# Side-chain substitutions in a minibinder against Vagococcus chorismate mutase

The surface of Vagococcus chorismate mutase covered by this 94-residue minibinder consisted of a loop and neighbouring helices, where exposed hydrophobic side chains lay among charged and polar ones. The binder faced it with its second and third helices. All structures and effects described here were computed, and none was measured.

Target sequence: MLKEIREEVNQIDQELVRLLEKRYACVDEIVRIKKEQHIATLDSTREQEVLKQVADLVENKDYEISIMRTFQDIMDRSKEYQKQNK

Starting binder sequence: SKKEKQEKITKKLEKMLKDFIKELEKYLKDNPLKPKFDGYVELILKNYNYAVEQLEAAKGDSEKFDEHAKNSLGFLNIAKDIFNLLKKRVKEDQ

Computed backbone of the complex, before any changes:
Amino acid sequence: MLKEIREEVNQIDQELVRLLEKRYACVDEIVRIKKEQHIATLDSTREQEVLKQVADLVENKDYEISIMRTFQDIMDRSKEYQKQNK
Amino acid sequence: SKKEKQEKITKKLEKMLKDFIKELEKYLKDNPLKPKFDGYVELILKNYNYAVEQLEAAKGDSEKFDEHAKNSLGFLNIAKDIFNLLKKRVKEDQ
Repeated sequence: MLKEIREEVNQIDQELVRLLEKRYACVDEIVRIKKEQHIATLDSTREQEVLKQVADLVENKDYEISIMRTFQDIMDRSKEYQKQNK
Repeated sequence: SKKEKQEKITKKLEKMLKDFIKELEKYLKDNPLKPKFDGYVELILKNYNYAVEQLEAAKGDSEKFDEHAKNSLGFLNIAKDIFNLLKKRVKEDQ
């Protein structure tokens, strides 16, 4: 039944939100450190590493490109957030 | 000189970007792709465009040239990695 599947998605989304909040807390710490050390915020080498790790972690390859695009979007939003909170 | 060194790096990056996009265009022409692969092409192009943007920023900022040039190369490498993955998945689908 569609209702039961949607309830499962809602539970998954709760975990996704919690994990995204934790991720942004780490971004906050990285921003603080980079300000103290005068390091530029954009790091495409780190972004390359993230996408490679994401691709390696995906087991069902039917989801691969969708998940990779999702992580690129997460990184893009994180960069926008970092610009706002220099 | 610093200016001559920066111009040399710029020309190298311009050639790398030009060569990459030519190779991608040739591959797509020779290998008409099923719609399920469109996301790979879109992500390749997104990162290629980021590489172009960083190269243009490097040209306009001698003080931050090294930072922008490094990021241009990094985004190009992302585009190349995804292109290699696309080619692998297309071959597996055949």

Each variant was built on, and compared with, the best design up to that point, termed the baseline. Substitutions were made only in the binder.

## The hydrophobic patch and its polar border

Leu85Val, in helix 3, was predicted to diminish binding sharply. Leucine had rested against target Glu64 and Met68, whereas valine only grazed Glu64. The shorter side chain probably could not span the gap to this patch.

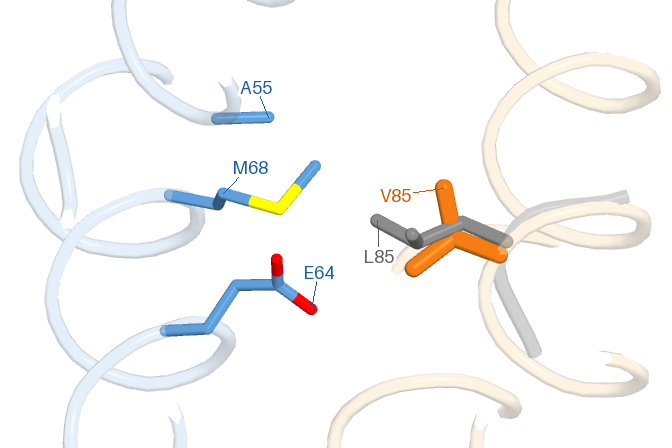
Leu85Val, with the old side chain in gray, the new one in orange, and target Ala55, Glu64 and Met68 in blue. In every panel, a dashed line is a polar contact in that particular model; only those that persist from model to model count as bonds in the text.

With Tyr40Trp, in helix 2, the modelled interaction became weaker. Tyrosine had touched target Ile65 and hydrogen-bonded to target Glu64. Tryptophan contacted both, and Met68 as well, but made no hydrogen bond, suggesting that added surface did not compensate for the lost hydroxyl.

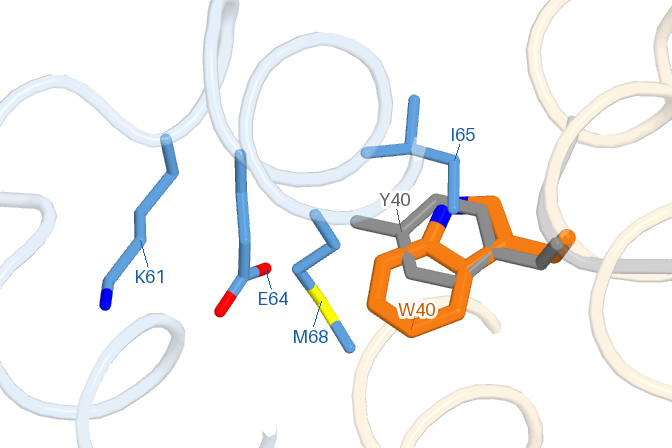
Tyr40Trp beside target Lys61, Glu64, Ile65 and Met68.

Asn47Gln, also in helix 2, was predicted to boost binding and entered the baseline. Both amides hydrogen-bonded to target Gln72, and the extra methylene may have allowed a better geometry. The contacts alone did not explain the gain, since binder Lys46 lost its salt bridge to target Asp73, and the backbone of binder Asn71 its bond to target Ser44.

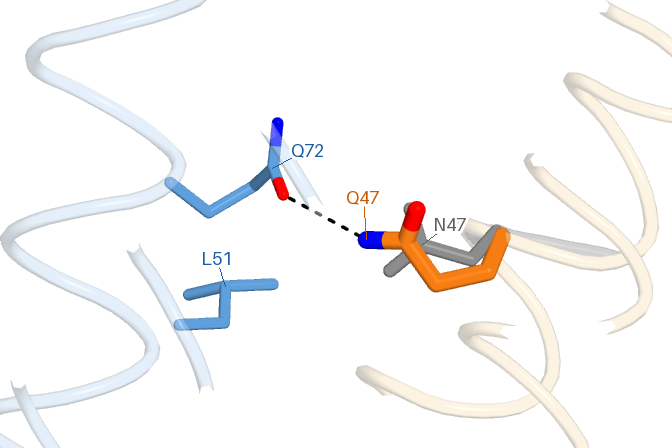
Asn47Gln with target Leu51 and Gln72.

Asn77Thr and Leu85Lys, made together in helix 3, left predicted binding about the same and were not retained. Position 77 stayed at the margin of target Gln48. Lysine preserved leucine's contacts with target Glu64 and Met68, plausibly through its long aliphatic stem, and added a salt bridge to Glu64 without net benefit to the pair.

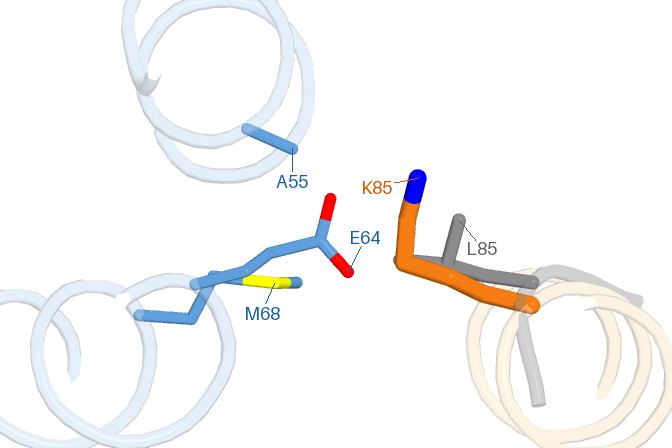
Leu85Lys near target Ala55, Glu64 and Met68.

The Gln47Leu variant was predicted to bind more weakly. The hydrogen bond to target Gln72 disappeared, and leucine scarcely reached that residue or target Leu51. Although binder Lys46 regained its salt bridge to target Asp73, a polar partner for Gln72 appeared to matter more.

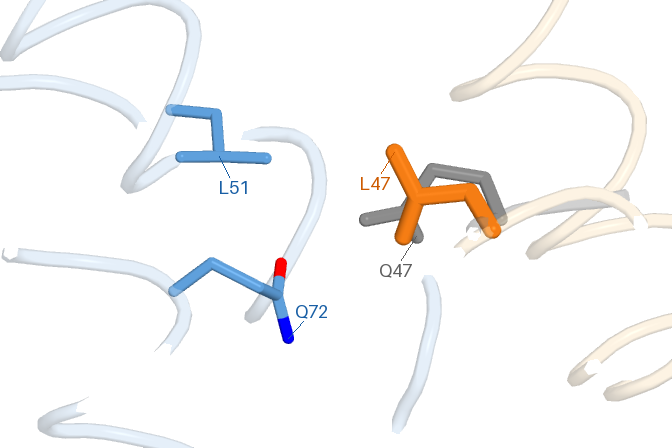
Gln47Leu alongside target Leu51 and Gln72.

## The target loop and the binder's periphery

The modelled interface deteriorated greatly with Asn71Leu and Phe75Ile, both in helix 3. Asparagine had hydrogen-bonded to the backbone of target Leu42 and Ser44 and to the serine side chain; leucine lay against the same stretch without those bonds. Phenylalanine had covered target Leu42, Ser44 and Glu47, while isoleucine merely brushed Ser44. Either loss could have contributed.

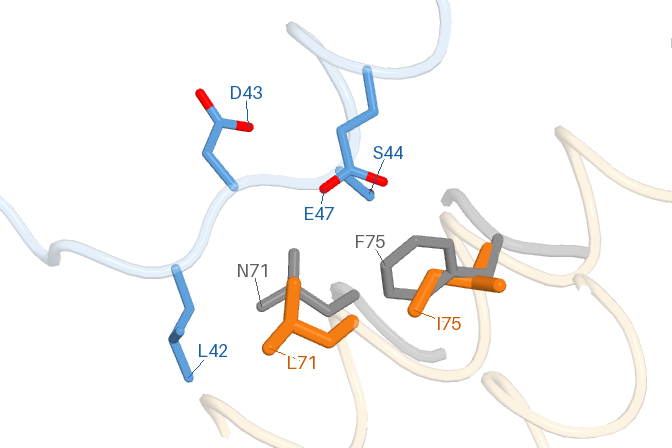
Asn71Leu and Phe75Ile with target Leu42, Asp43, Ser44 and Glu47.

Gly74Thr, in helix 3, was predicted to diminish binding. Glycine had hardly met target Ser44, and threonine made fuller contact with Ser44 and Gln48. However, binder Asn71 lost its bonds to the target backbone, as though the added bulk held the surfaces apart.

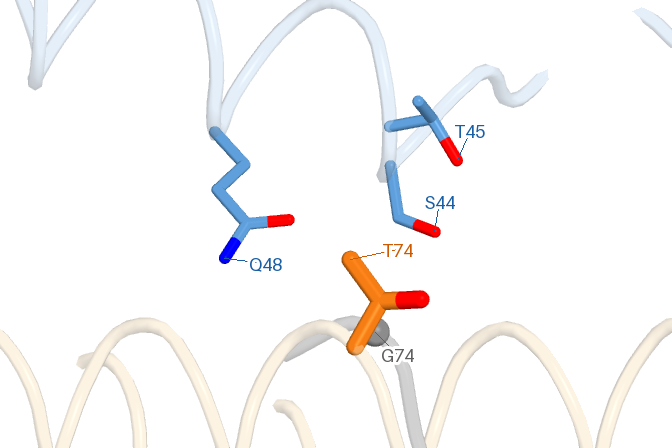
Gly74Thr facing target Ser44, Thr45 and Gln48.

Gly74His made the modelled interaction much weaker, even though histidine formed new hydrogen bonds to target Gln48 and the backbone of Ser44 and Thr45. Elsewhere, binder Glu42, Gln54 and Glu67 lost contact with target Arg69, Leu42 and Ala40, respectively. Accommodating the ring probably shifted the binder at the expense of the wider interface.

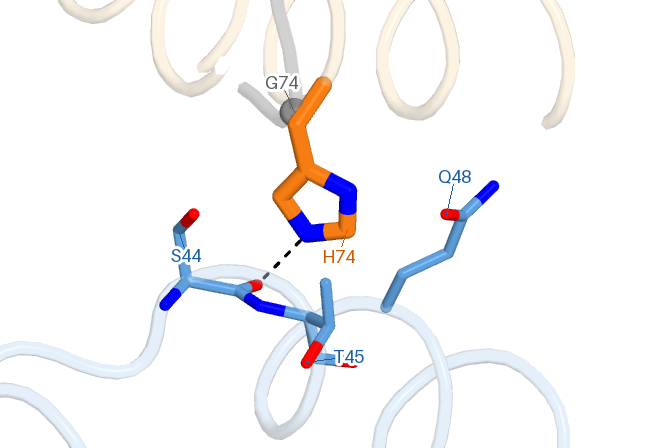
Gly74His facing target Ser44, Thr45 and Gln48.

Glu23Asp had no appreciable effect on predicted binding and was not kept. Neither acidic side chain at this helix 1 position made steady contact with the target.

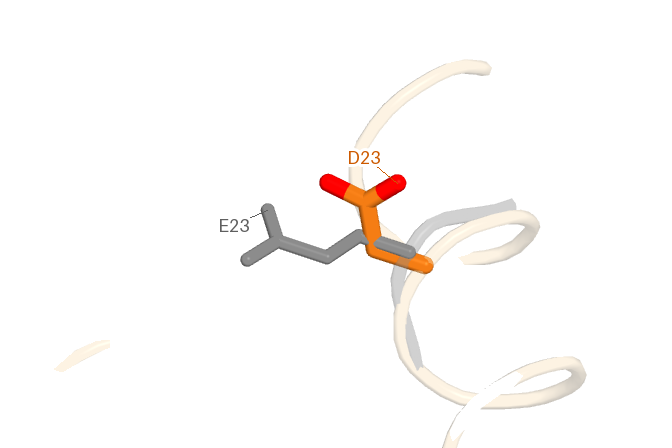
Glu23Asp, with no target residue close enough to be drawn.

The Asn71Tyr variant was predicted to bind far more weakly. Tyrosine still bonded to the backbone of target Leu42, and its own backbone bonded to target Ser44, but asparagine's side-chain bonds to Ser44 were gone. Binder Glu67 also parted from target Ala40. A compact amide, able both to donate and to accept hydrogen bonds, seemed better suited to this site.

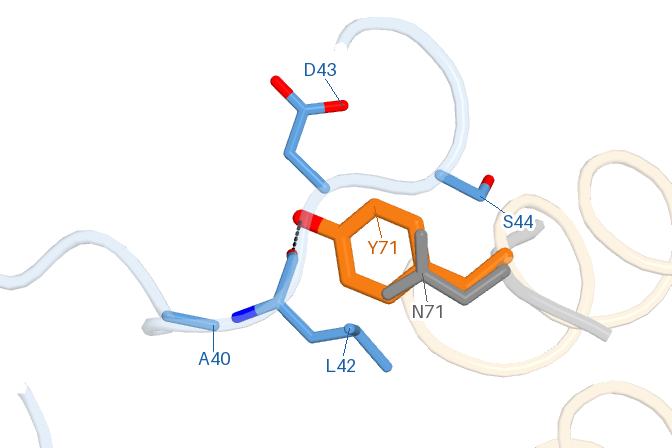
Asn71Tyr beside target Ala40, Leu42, Asp43 and Ser44.

## The helical face

Leu85Phe caused the modelled interface to deteriorate markedly. The ring kept contact with target Met68 but exchanged Glu64 for Ala55, and binder Asn71 lost its bond to the backbone of target Leu42. Taken with valine and lysine, this suggested that position 85 needed an aliphatic chain reaching both Glu64 and Met68.

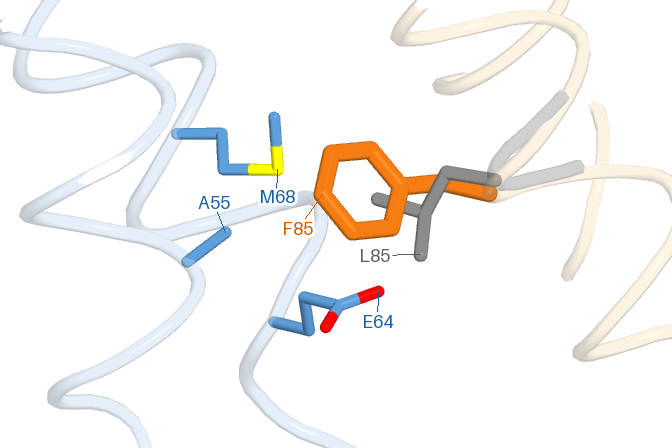
Leu85Phe with target Ala55, Glu64 and Met68.

A large drop in predicted binding followed Ile78Trp, in helix 3. Isoleucine had sat against target Glu47 and Gln48; tryptophan left Glu47 and spread across Gln48, Leu51, Lys52 and Met68. Binder Asn71 again lost its bond to the backbone of target Leu42, so the indole may have been too large to fit without disturbing its surroundings.

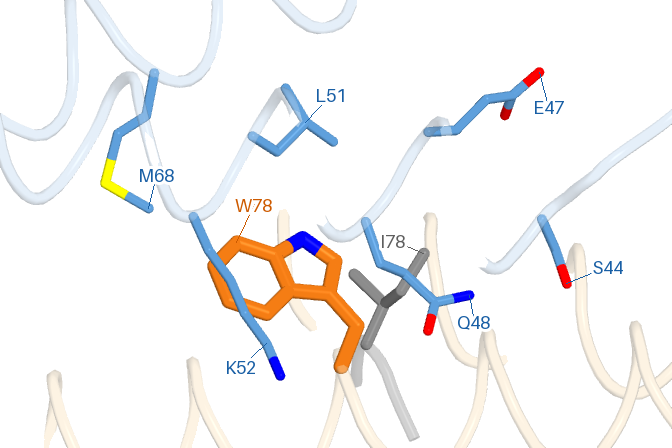
Ile78Trp among target Ser44, Glu47, Gln48, Leu51, Lys52 and Met68.

Leu43Gln, in helix 2, was predicted to diminish binding severely. Leucine had nestled among target Ile65, Met68, Arg69 and Gln72, of which glutamine retained only Arg69. A polar amide was presumably a poor match for the nonpolar surface of Ile65 and Met68.

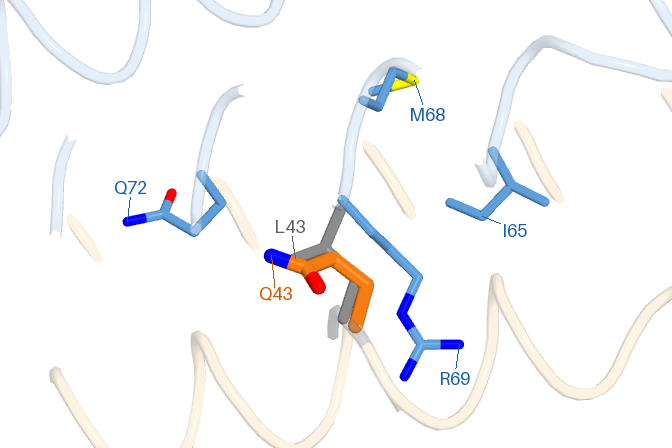
Leu43Gln with target Ile65, Met68, Arg69 and Gln72.

The modelled interaction grew weaker with Tyr50His, further along helix 2. Tyrosine had hydrogen-bonded to target Asp76, whereas histidine, probably too short, found no lasting partner on the target.

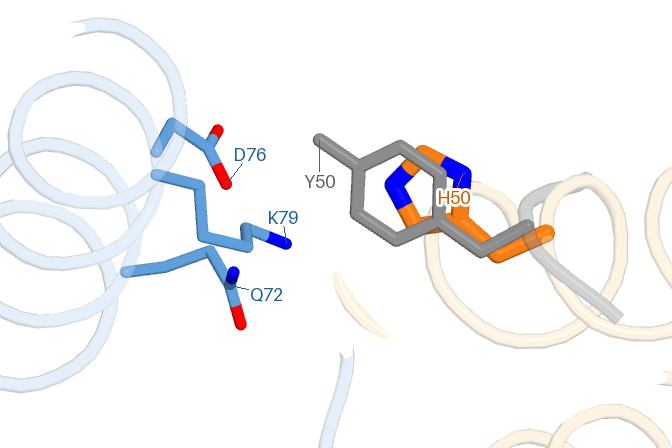
Tyr50His near target Gln72, Asp76 and Lys79.

Predicted binding was essentially unchanged by Asn77Asp, and the baseline stood. Like asparagine, aspartate only skirted target Gln48, consistent with a peripheral position that tolerated a new charge.

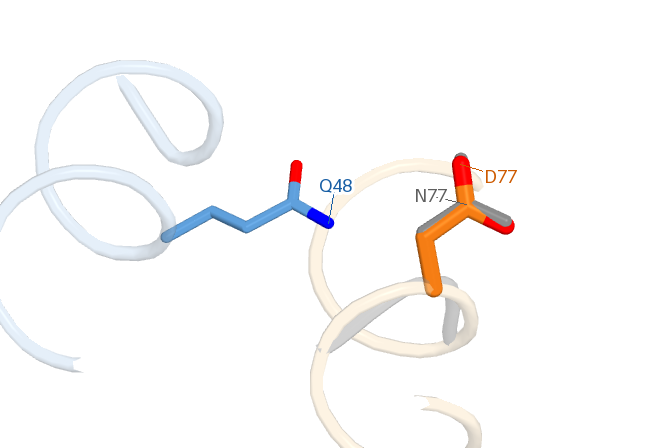
Asn77Asp next to target Gln48.

## The two ends of the interface

The variant combining Lys26Arg and Phe75Tyr was predicted to bind more tightly and became the baseline. Position 26, in helix 1, had no steady target contact before or after. Tyrosine kept the ring contacts with target Leu42, Ser44 and Glu47 and added a hydrogen bond to Glu47. That bond was a plausible source of the gain, but neither substitution was tested alone.

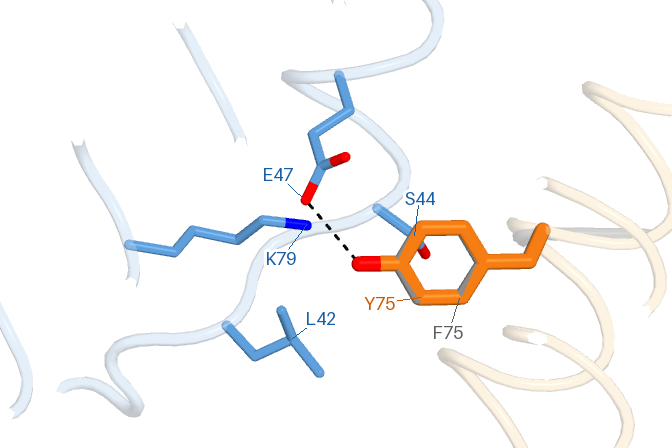
Phe75Tyr with target Leu42, Ser44, Glu47 and Lys79.

Glu67Tyr, in helix 3, improved the modelled interface and was carried forward. Glutamate had touched target Ala40, whereas tyrosine lay against target Leu42. Binder Lys70 also came into contact with that leucine, as binder Gln54 and Tyr75 withdrew from it. The new ring probably gave this hydrophobic loop residue better cover.

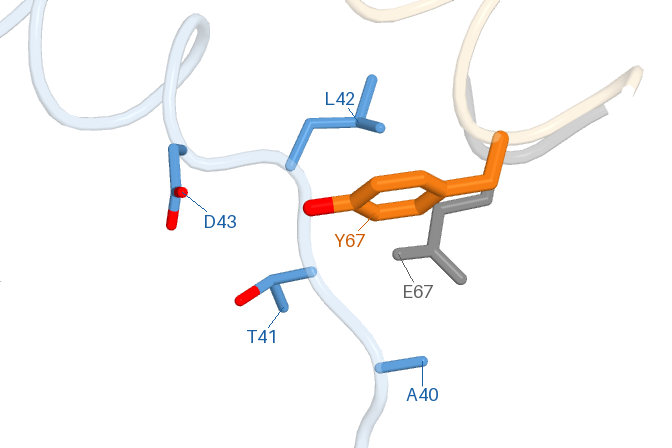
Glu67Tyr beside target Ala40, Thr41, Leu42 and Asp43.

Together, Tyr50His and Arg89Glu were predicted to diminish binding greatly. Histidine again failed to bond to target Asp76. In helix 3, arginine had formed a salt bridge with target Glu64 despite lying against the like-charged target Lys61; glutamate instead brought a negative charge close to Glu64. Repulsion likely added to the cost of Tyr50His, although Arg89Glu was not examined separately.

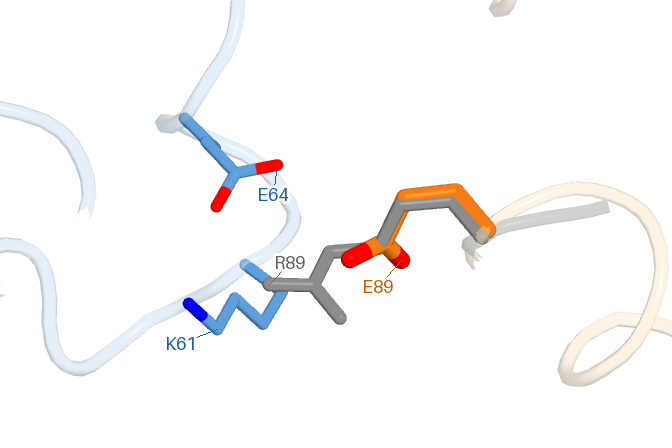
Arg89Glu with target Lys61 and Glu64.

## The interface as a whole

The best design carried Lys26Arg, Asn47Gln, Glu67Tyr and Phe75Tyr. It was predicted to bind much more tightly than the starting design, and its interface was modelled with confidence.

Final binder sequence: SKKEKQEKITKKLEKMLKDFIKELERYLKDNPLKPKFDGYVELILKQYNYAVEQLEAAKGDSEKFDYHAKNSLGYLNIAKDIFNLLKKRVKEDQ

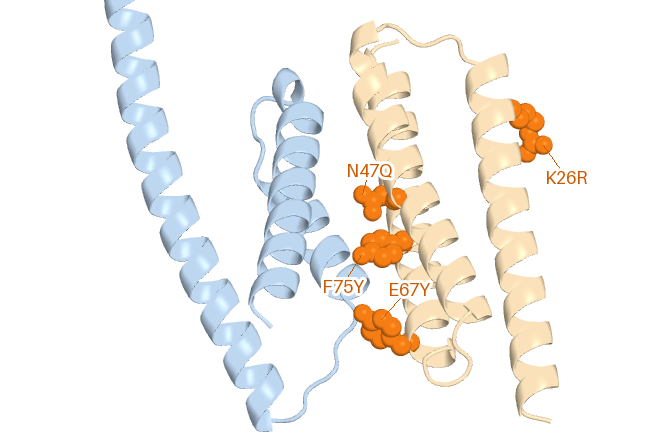
The final complex, with the target in pale blue, the binder in pale orange, and side chains that differ from the start as orange spheres.

Around target Ile65 and Met68, the predictions favored leucine at binder positions 43 and 85, with lysine tolerated at 85 in a paired substitution. At the polar border they favored side chains long enough to bond to their partners: binder Tyr40 and probably Arg89 for target Glu64, binder Gln47 for target Gln72, and binder Tyr50 for target Asp76. Along the target loop and adjoining helix, the preferred binder residues were tyrosine at 67, asparagine at 71, glycine at 74, isoleucine at 78 and, on evidence from paired substitutions, tyrosine at 75. Binder positions 23 and 77 were indifferent to the changes tried.

The predictions disfavored added bulk at binder positions 40, 71, 74 and 78, a short or aromatic side chain at 85, a polar one at 43, loss of hydrogen bonding at 47 or 50, and probably a negative charge facing target Glu64. On this surface, they generally favored preserving well-placed hydrogen bonds over gaining contact at their expense.